User: The target is the bacterial translesion error-prone DNA polymerase V autoproteolytic subunit.

Target sequence: MDSLSKLTVYSPQEQDIELPLAEAVRAGFPSPAEDFPDQSLNITAELVKNPASTFYARVSGTSMTDEGIDDGDLLVVDKSVEPYQGCIAICFVDGEFTLKKVEIHSDYVLLVPANKEFSPIKVTEDNTFVIWGVVRYVIKKR

Starting binder: MRRRHRSLTARLEYRKGRKMARRLRERGTPEALELARRLEEAEENDDLMAADDLMIEAYQRFFQ

Structure prediction before any mutation:
Amino acid sequence: MDSLSKLTVYSPQEQDIELPLAEAVRAGFPSPAEDFPDQSLNITAELVKNPASTFYARVSGTSMTDEGIDDGDLLVVDKSVEPYQGCIAICFVDGEFTLKKVEIHSDYVLLVPANKEFSPIKVTEDNTFVIWGVVRYVIKKR
Amino acid sequence: MRRRHRSLTARLEYRKGRKMARRLRERGTPEALELARRLEEAEENDDLMAADDLMIEAYQRFFQ
């Protein structure tokens, strides 16, 4: 059972941390010390365009592994992004949070796992249903 | 002053939000009535983030 009945959520912190940005690695032959511009990147500013609507969420479970989302991964989730066909979202269905691909149909929504051990969830008007936030990034620790 | 056109998923959630507000008002406690009022206001203002959070709160507090 890969239900996210508990959702661990973090708000982004505003920080001044900027780290050097190495521009694109040329195909096969980067010059590690040569031609890097003196630029920096604030990773929070890069990933979080709408701080008031963006949250981090820790993945618990395995229902999306075929989409490259594994247990323990960190999600960047934006509640202001309008759900679209095929988006990956954190959804609330009848008391439980779940991470699924959203298939939008004319009169119902299908929440599709990316793992064959899990079954899709059909959402109709008999459910209490919220698309809580659309996943923008998946951050994997190596 | 025209109503903003809603996407399909927002319209589906909007219909469920009105149903939830009715369920809360049928319970009639002060806490449920206040939550219903907030949900109705969020829906009237097309405040989708507030409406979503209130739907979850209502379910968890009263219907789980």

All structures and binding outcomes here are computed predictions, not measurements.

The first round makes two binder mutations, I56E and Q60W. What happens?

Expert: Both sit in helix 3, where I56 rests against the target's F92, F97 and V130, and Q60 touches F92. The pair is predicted to destabilize the complex severely, so the starting design remains the baseline. The variant cannot be placed reliably on the target. Burying a charge in that hydrophobic patch is probably costly, though the bulky tryptophan may contribute too.

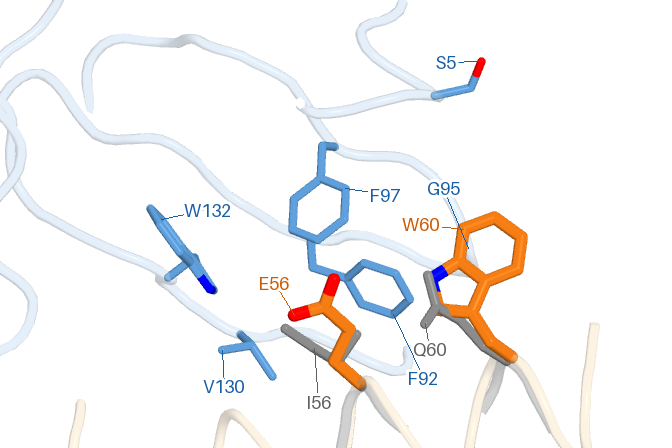
I56E and Q60W are overlaid on the earlier pose, with old side chains gray, new ones orange, and target S5, F92, G95, F97, V130 and W132 blue. Each close-up shows one of several predicted models, with close polar atoms joined by dashes; a bond that most other predictions lack is treated as absent in the text.

User: What about Y59Q, in the same helix?

Expert: Y59 lies against target F92, D94, G95 and T128 and hydrogen-bonds to the D94 backbone. The mutant scores below the baseline and is dropped. Glutamine gains a hydrogen bond to T128 but loses the backbone bond and the G95 contact, apparently a poor trade for this flexible polar side chain.

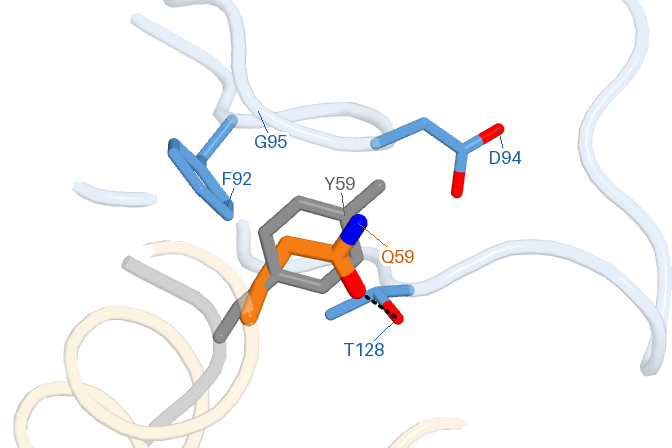
Y59Q is shown with target F92, D94, G95 and T128.

User: And Y59W?

Expert: This replaces the same tyrosine, beside the target's D94 loop, with a larger aromatic group. It is expected to reduce affinity and is not kept. Tryptophan touches the same four residues, but the backbone bond disappears, as does binder Q60's contact with target F92. The larger ring may fit awkwardly here.

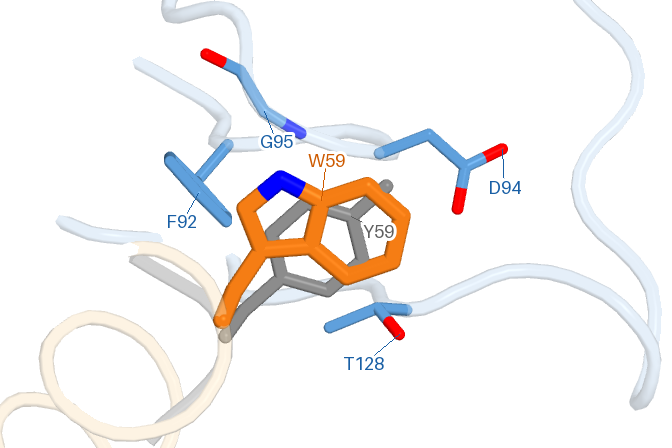
Y59W appears beside target F92, D94, G95 and T128.

User: How does M20L fare?

Expert: M20, in helix 1, only grazes target T128. The variant is expected to be a weaker binder, so methionine stays. Leucine makes no lasting target contact. Binder L12, E13 and K16 pick up contacts, but K16 loses its bond to the target's T124 backbone and its contact with F129, while binder Q60 leaves target F92. The branched side chain may shift how the helix sits.

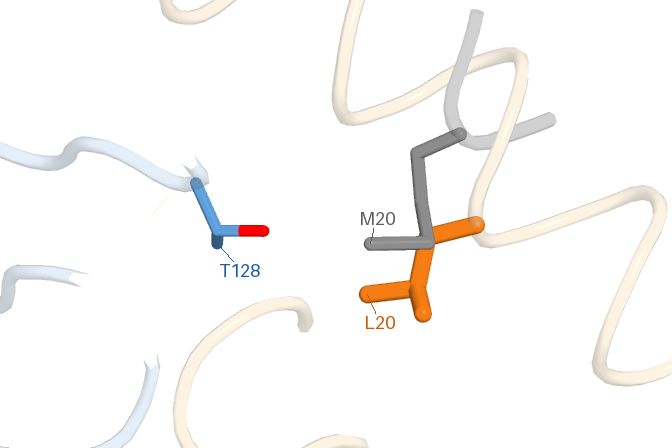
M20L is drawn with target T128.

User: What comes of pairing I56M with Y59E?

Expert: I56 covers target F92, F97 and V130, while Y59 bonds to the target's D94 backbone. Together the mutations are predicted to diminish binding, and neither is retained. Methionine keeps those hydrophobic partners and adds target W132. Glutamate bonds to target T128, but loses the backbone bond and brings its negative charge close to D94. Repulsion is a plausible cause, although the two effects cannot be separated.

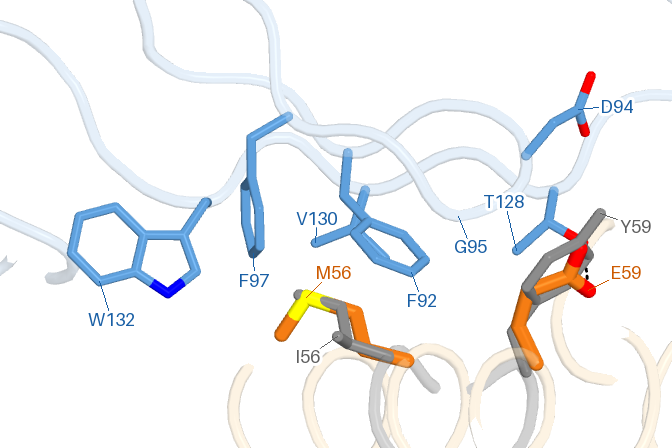
I56M and Y59E are shown among target F92, D94, G95, F97, T128, V130 and W132.

User: What does I56F do?

Expert: It swaps the isoleucine on target F92, F97 and V130 for an aromatic residue. The result scores far below the baseline and is discarded. No dependable binding arrangement emerges. Hydrophobicity alone seems insufficient, perhaps because a rigid ring cannot fit the space that isoleucine fills.

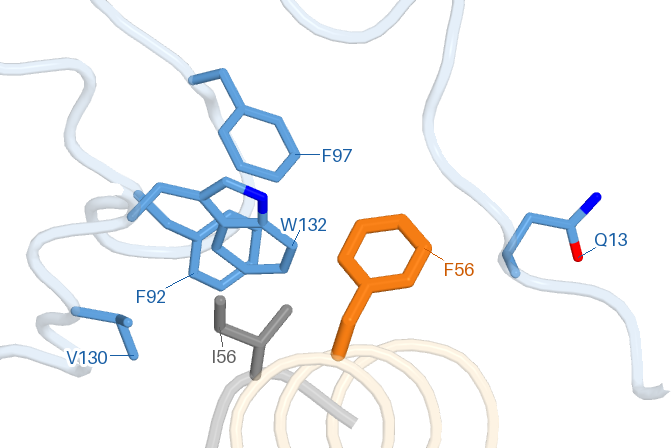
I56F is pictured with target Q13, F92, F97, V130 and W132.

User: And K19N, in helix 1?

Expert: K19 just brushes target E125. Asparagine is expected to reduce affinity, leaving the baseline as it is. It finds no steady partner, and binder M55 loses contact with target V130. A short, neutral side chain probably gives up lysine's attraction to the acidic loop around E125.

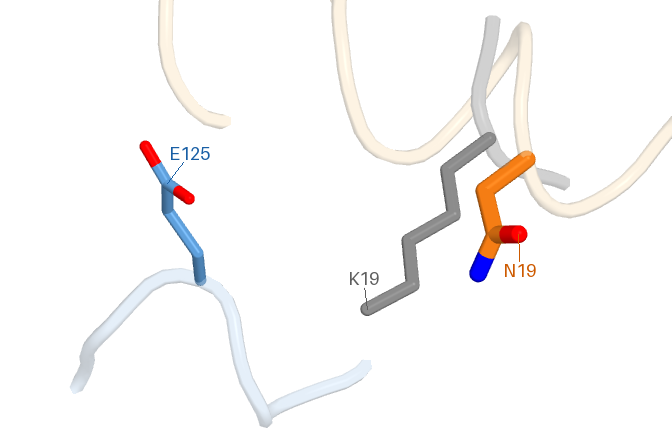
K19N is shown with target E125.

User: What happens with H5N?

Expert: H5 lies in the binder's N-terminal loop and has no consistent contact with the target. The mutant scores about level with the baseline and is not adopted. Asparagine makes no lasting contact either, which likely explains the indifference.

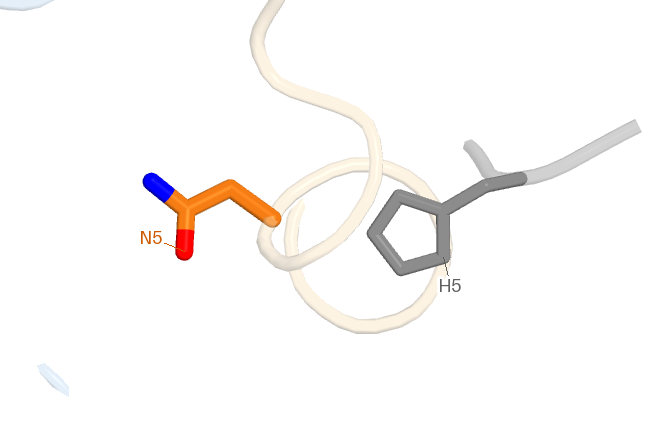
H5N is shown with the old binder overlaid on the new pose and no target residue near enough to draw.

User: How about A58L?

Expert: A58 is in helix 3, also without a steady target contact. Leucine is predicted to destabilize the complex greatly, so alanine stays. The variant has no reliable placement, and target contacts do not explain why. One possibility is that the extra bulk disturbs packing between the binder's own helices.

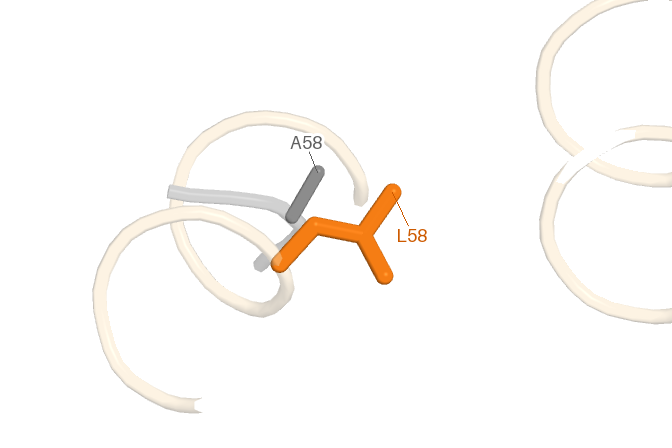
A58L appears with no target residue close enough to include.

User: What is the effect of E13Q?

Expert: E13, in helix 1, hydrogen-bonds to the backbone of I131 in a target strand. The mutation is predicted to boost binding, and this variant becomes the baseline. Glutamine only skims target F129, V130 and I131, while binder I56 gains contact with target W132. The local contacts offer little explanation, but a neutral amide may be easier to bury against this hydrophobic strand than a carboxylate.

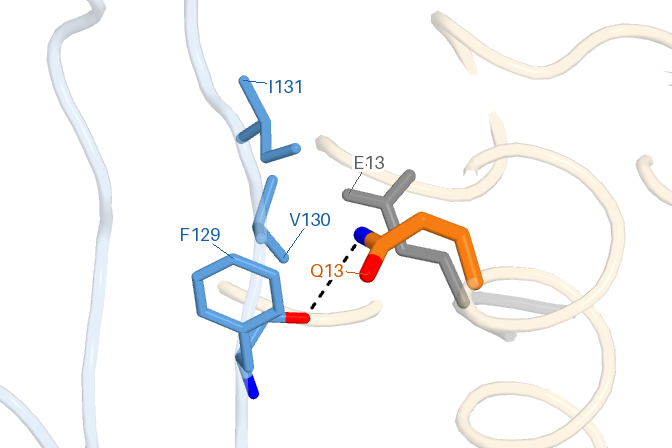
E13Q is drawn alongside target F129, V130 and I131.

User: How does R23Y compare with that baseline?

Expert: R23, farther along helix 1, makes glancing contact with target T128. The mutant is expected to be a much weaker binder and is set aside. Tyrosine has no steady partner, and a salt bridge between binder R15 and target E125 is lost. Removing positive charge near the acidic loop may contribute, though the contacts hardly account for so large a drop.

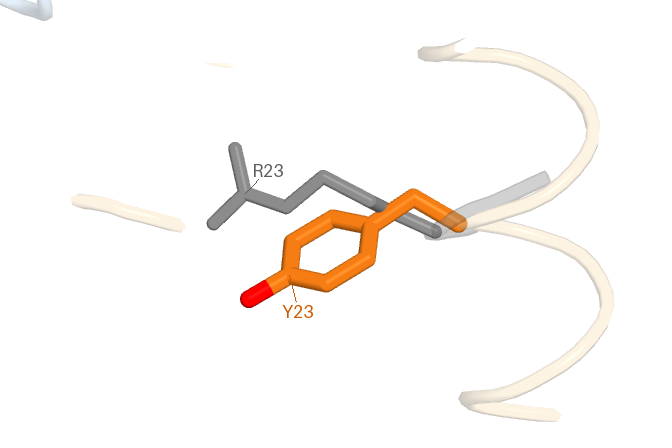
R23Y is shown with the old binder superimposed on the new pose and no target residue within drawing range.

User: And K19L?

Expert: In the current baseline, K19 hydrogen-bonds to the target's E125 backbone and forms a salt bridge with D126. Leucine is predicted to diminish binding, so it is not kept. Both interactions vanish, along with binder I56's contact with target W132. As with asparagine, the likely problem is the loss of a long, positively charged side chain.

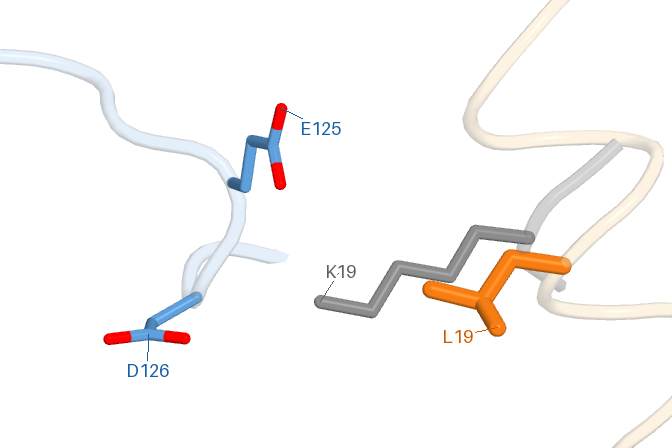
K19L appears with target E125 and D126.

User: What does a round with Y59T show?

Expert: Y59 still contacts target F92, D94, G95 and T128, with its bond to the D94 backbone. Threonine leaves predicted binding essentially unchanged, and the baseline keeps tyrosine. Of those contacts only F92 survives, while binder T9 gains target P83 and binder L8 loses target S106. Tyrosine's loop contacts thus seem dispensable in this background, and their loss alone may not explain the earlier results at position 59.

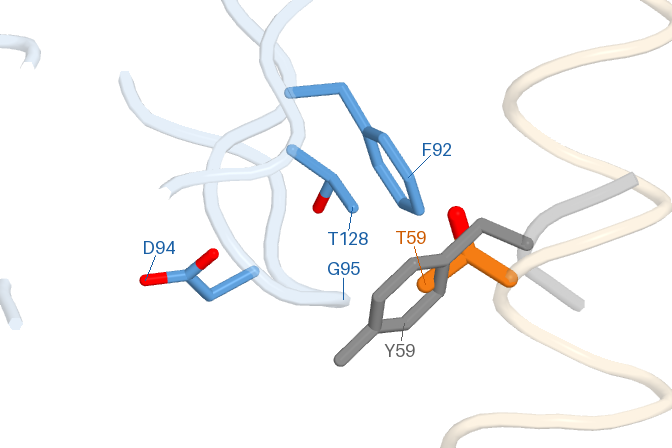
Y59T is pictured beside target F92, D94, G95 and T128.

User: What about S7E together with Y59A?

Expert: S7, in the N-terminal loop, hydrogen-bonds to target E82, and Y59 spans target F92, D94, G95 and T128. This combination is expected to reduce affinity sharply and is dropped. Glutamate loses the E82 bond, possibly through charge repulsion, and alanine touches only F92. Threonine's similar contacts cast some suspicion on S7E, but alanine may simply be too small, and neither mutation is tested alone.

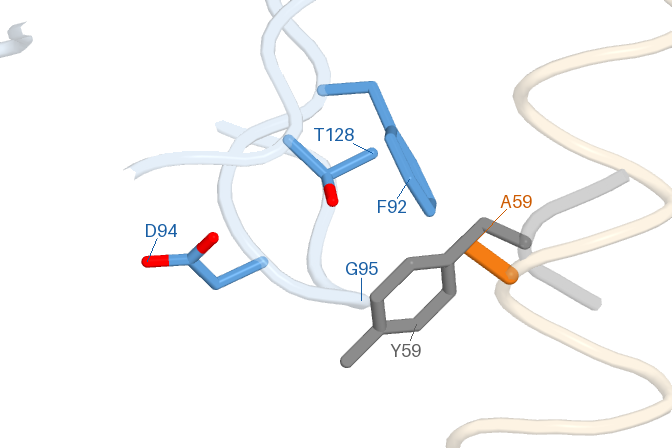
Y59A is shown with target F92, D94, G95 and T128.

User: What about K19R together with D52Q?

Expert: K19 engages the target's E125 backbone and D126 side chain, while D52, in helix 3, rests on target V130. The pair is expected to enhance affinity, and both mutations join E13Q in the baseline. Arginine preserves lysine's interactions, and Q52 keeps V130 while adding a hydrogen bond to the target's I131 backbone. Binder T9, L12 and Q13 also gain contacts with target P83, F129 and V130, respectively. A longer, neutral amide plausibly suits the strand, but either mutation could be responsible.

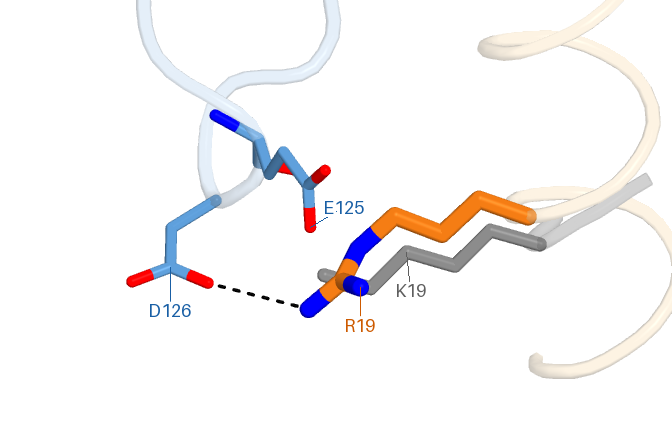
K19R is drawn with target E125 and D126.

User: How do M49F and I56R fare?

Expert: In helix 3, M49 leans on target K79, and I56 now contacts target F92, F97, V130 and W132. The double mutant scores far below the baseline, which stays in place. No trustworthy complex is predicted. Arginine probably suits the hydrophobic patch poorly, although M49F may add a cost of its own.

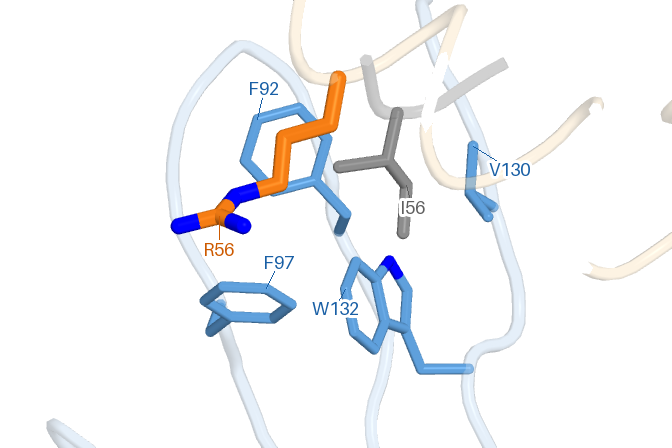
I56R appears among target F92, F97, V130 and W132.

User: And L12Y?

Expert: L12, in helix 1, sits against target F129. Tyrosine is predicted to destabilize the complex, so leucine is retained. The new ring keeps F129 and also reaches target V109, so these contacts do not explain the decline. It may crowd the site or bury its hydroxyl without a partner.

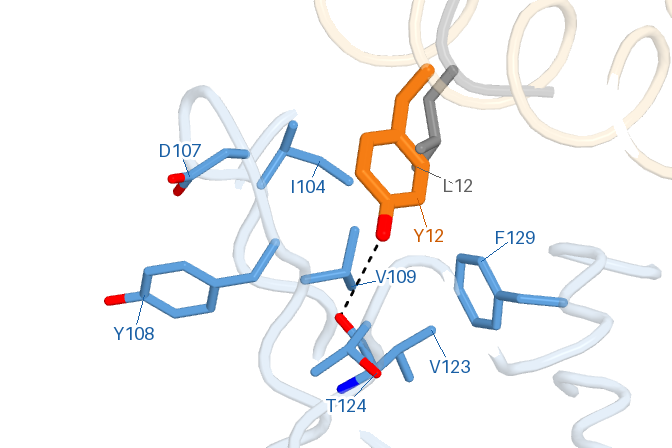
L12Y is shown with target I104, D107, Y108, V109, V123, T124 and F129.

User: Which design is best overall?

Expert: The one carrying E13Q, K19R and D52Q. It is expected to be a much stronger binder than the starting design, and its interface is predicted with confidence.

Final binder: MRRRHRSLTARLQYRKGRRMARRLRERGTPEALELARRLEEAEENDDLMAAQDLMIEAYQRFFQ

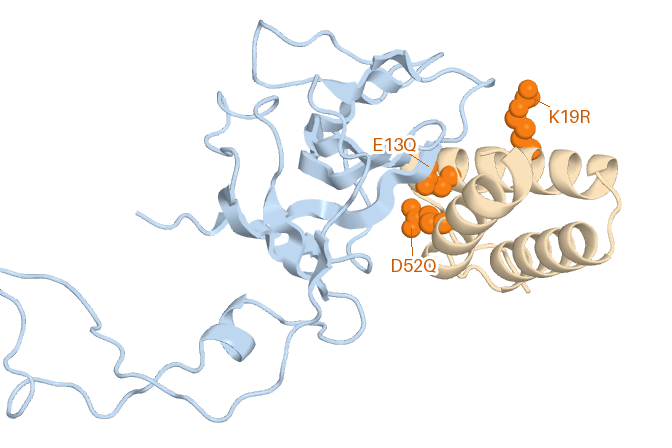
The whole final complex shows the target in pale blue and the binder in pale orange, with the E13Q, K19R and D52Q side chains as orange spheres.

User: What does this target want from a binder?

Expert: The predictions favor isoleucine at binder position 56, seated on target F92, F97, V130 and W132, and leucine at 12 against target F129. Along that target strand they favor neutral amides: in the final model, binder Q13 bonds to the F129 and I131 backbones and Q52 to that of I131, though only E13Q is tested alone.

The target's acidic loop appears to want long, positive side chains, with lysine or arginine at binder position 19 reaching E125 and D126. Binder K16 bonds to the same loop's backbone, while M20 and R23 meet target T128. At position 59, tyrosine and threonine fare alike, whereas glutamine and tryptophan are disfavored.

The predictions argue against aromatic replacements at binder positions 12, 23 and 56, and against leucine at 20 or 58. Less certainly, since the evidence comes from paired mutations, they discourage any charge at 56 and acidic residues at 7 or 59, which face target E82 and D94.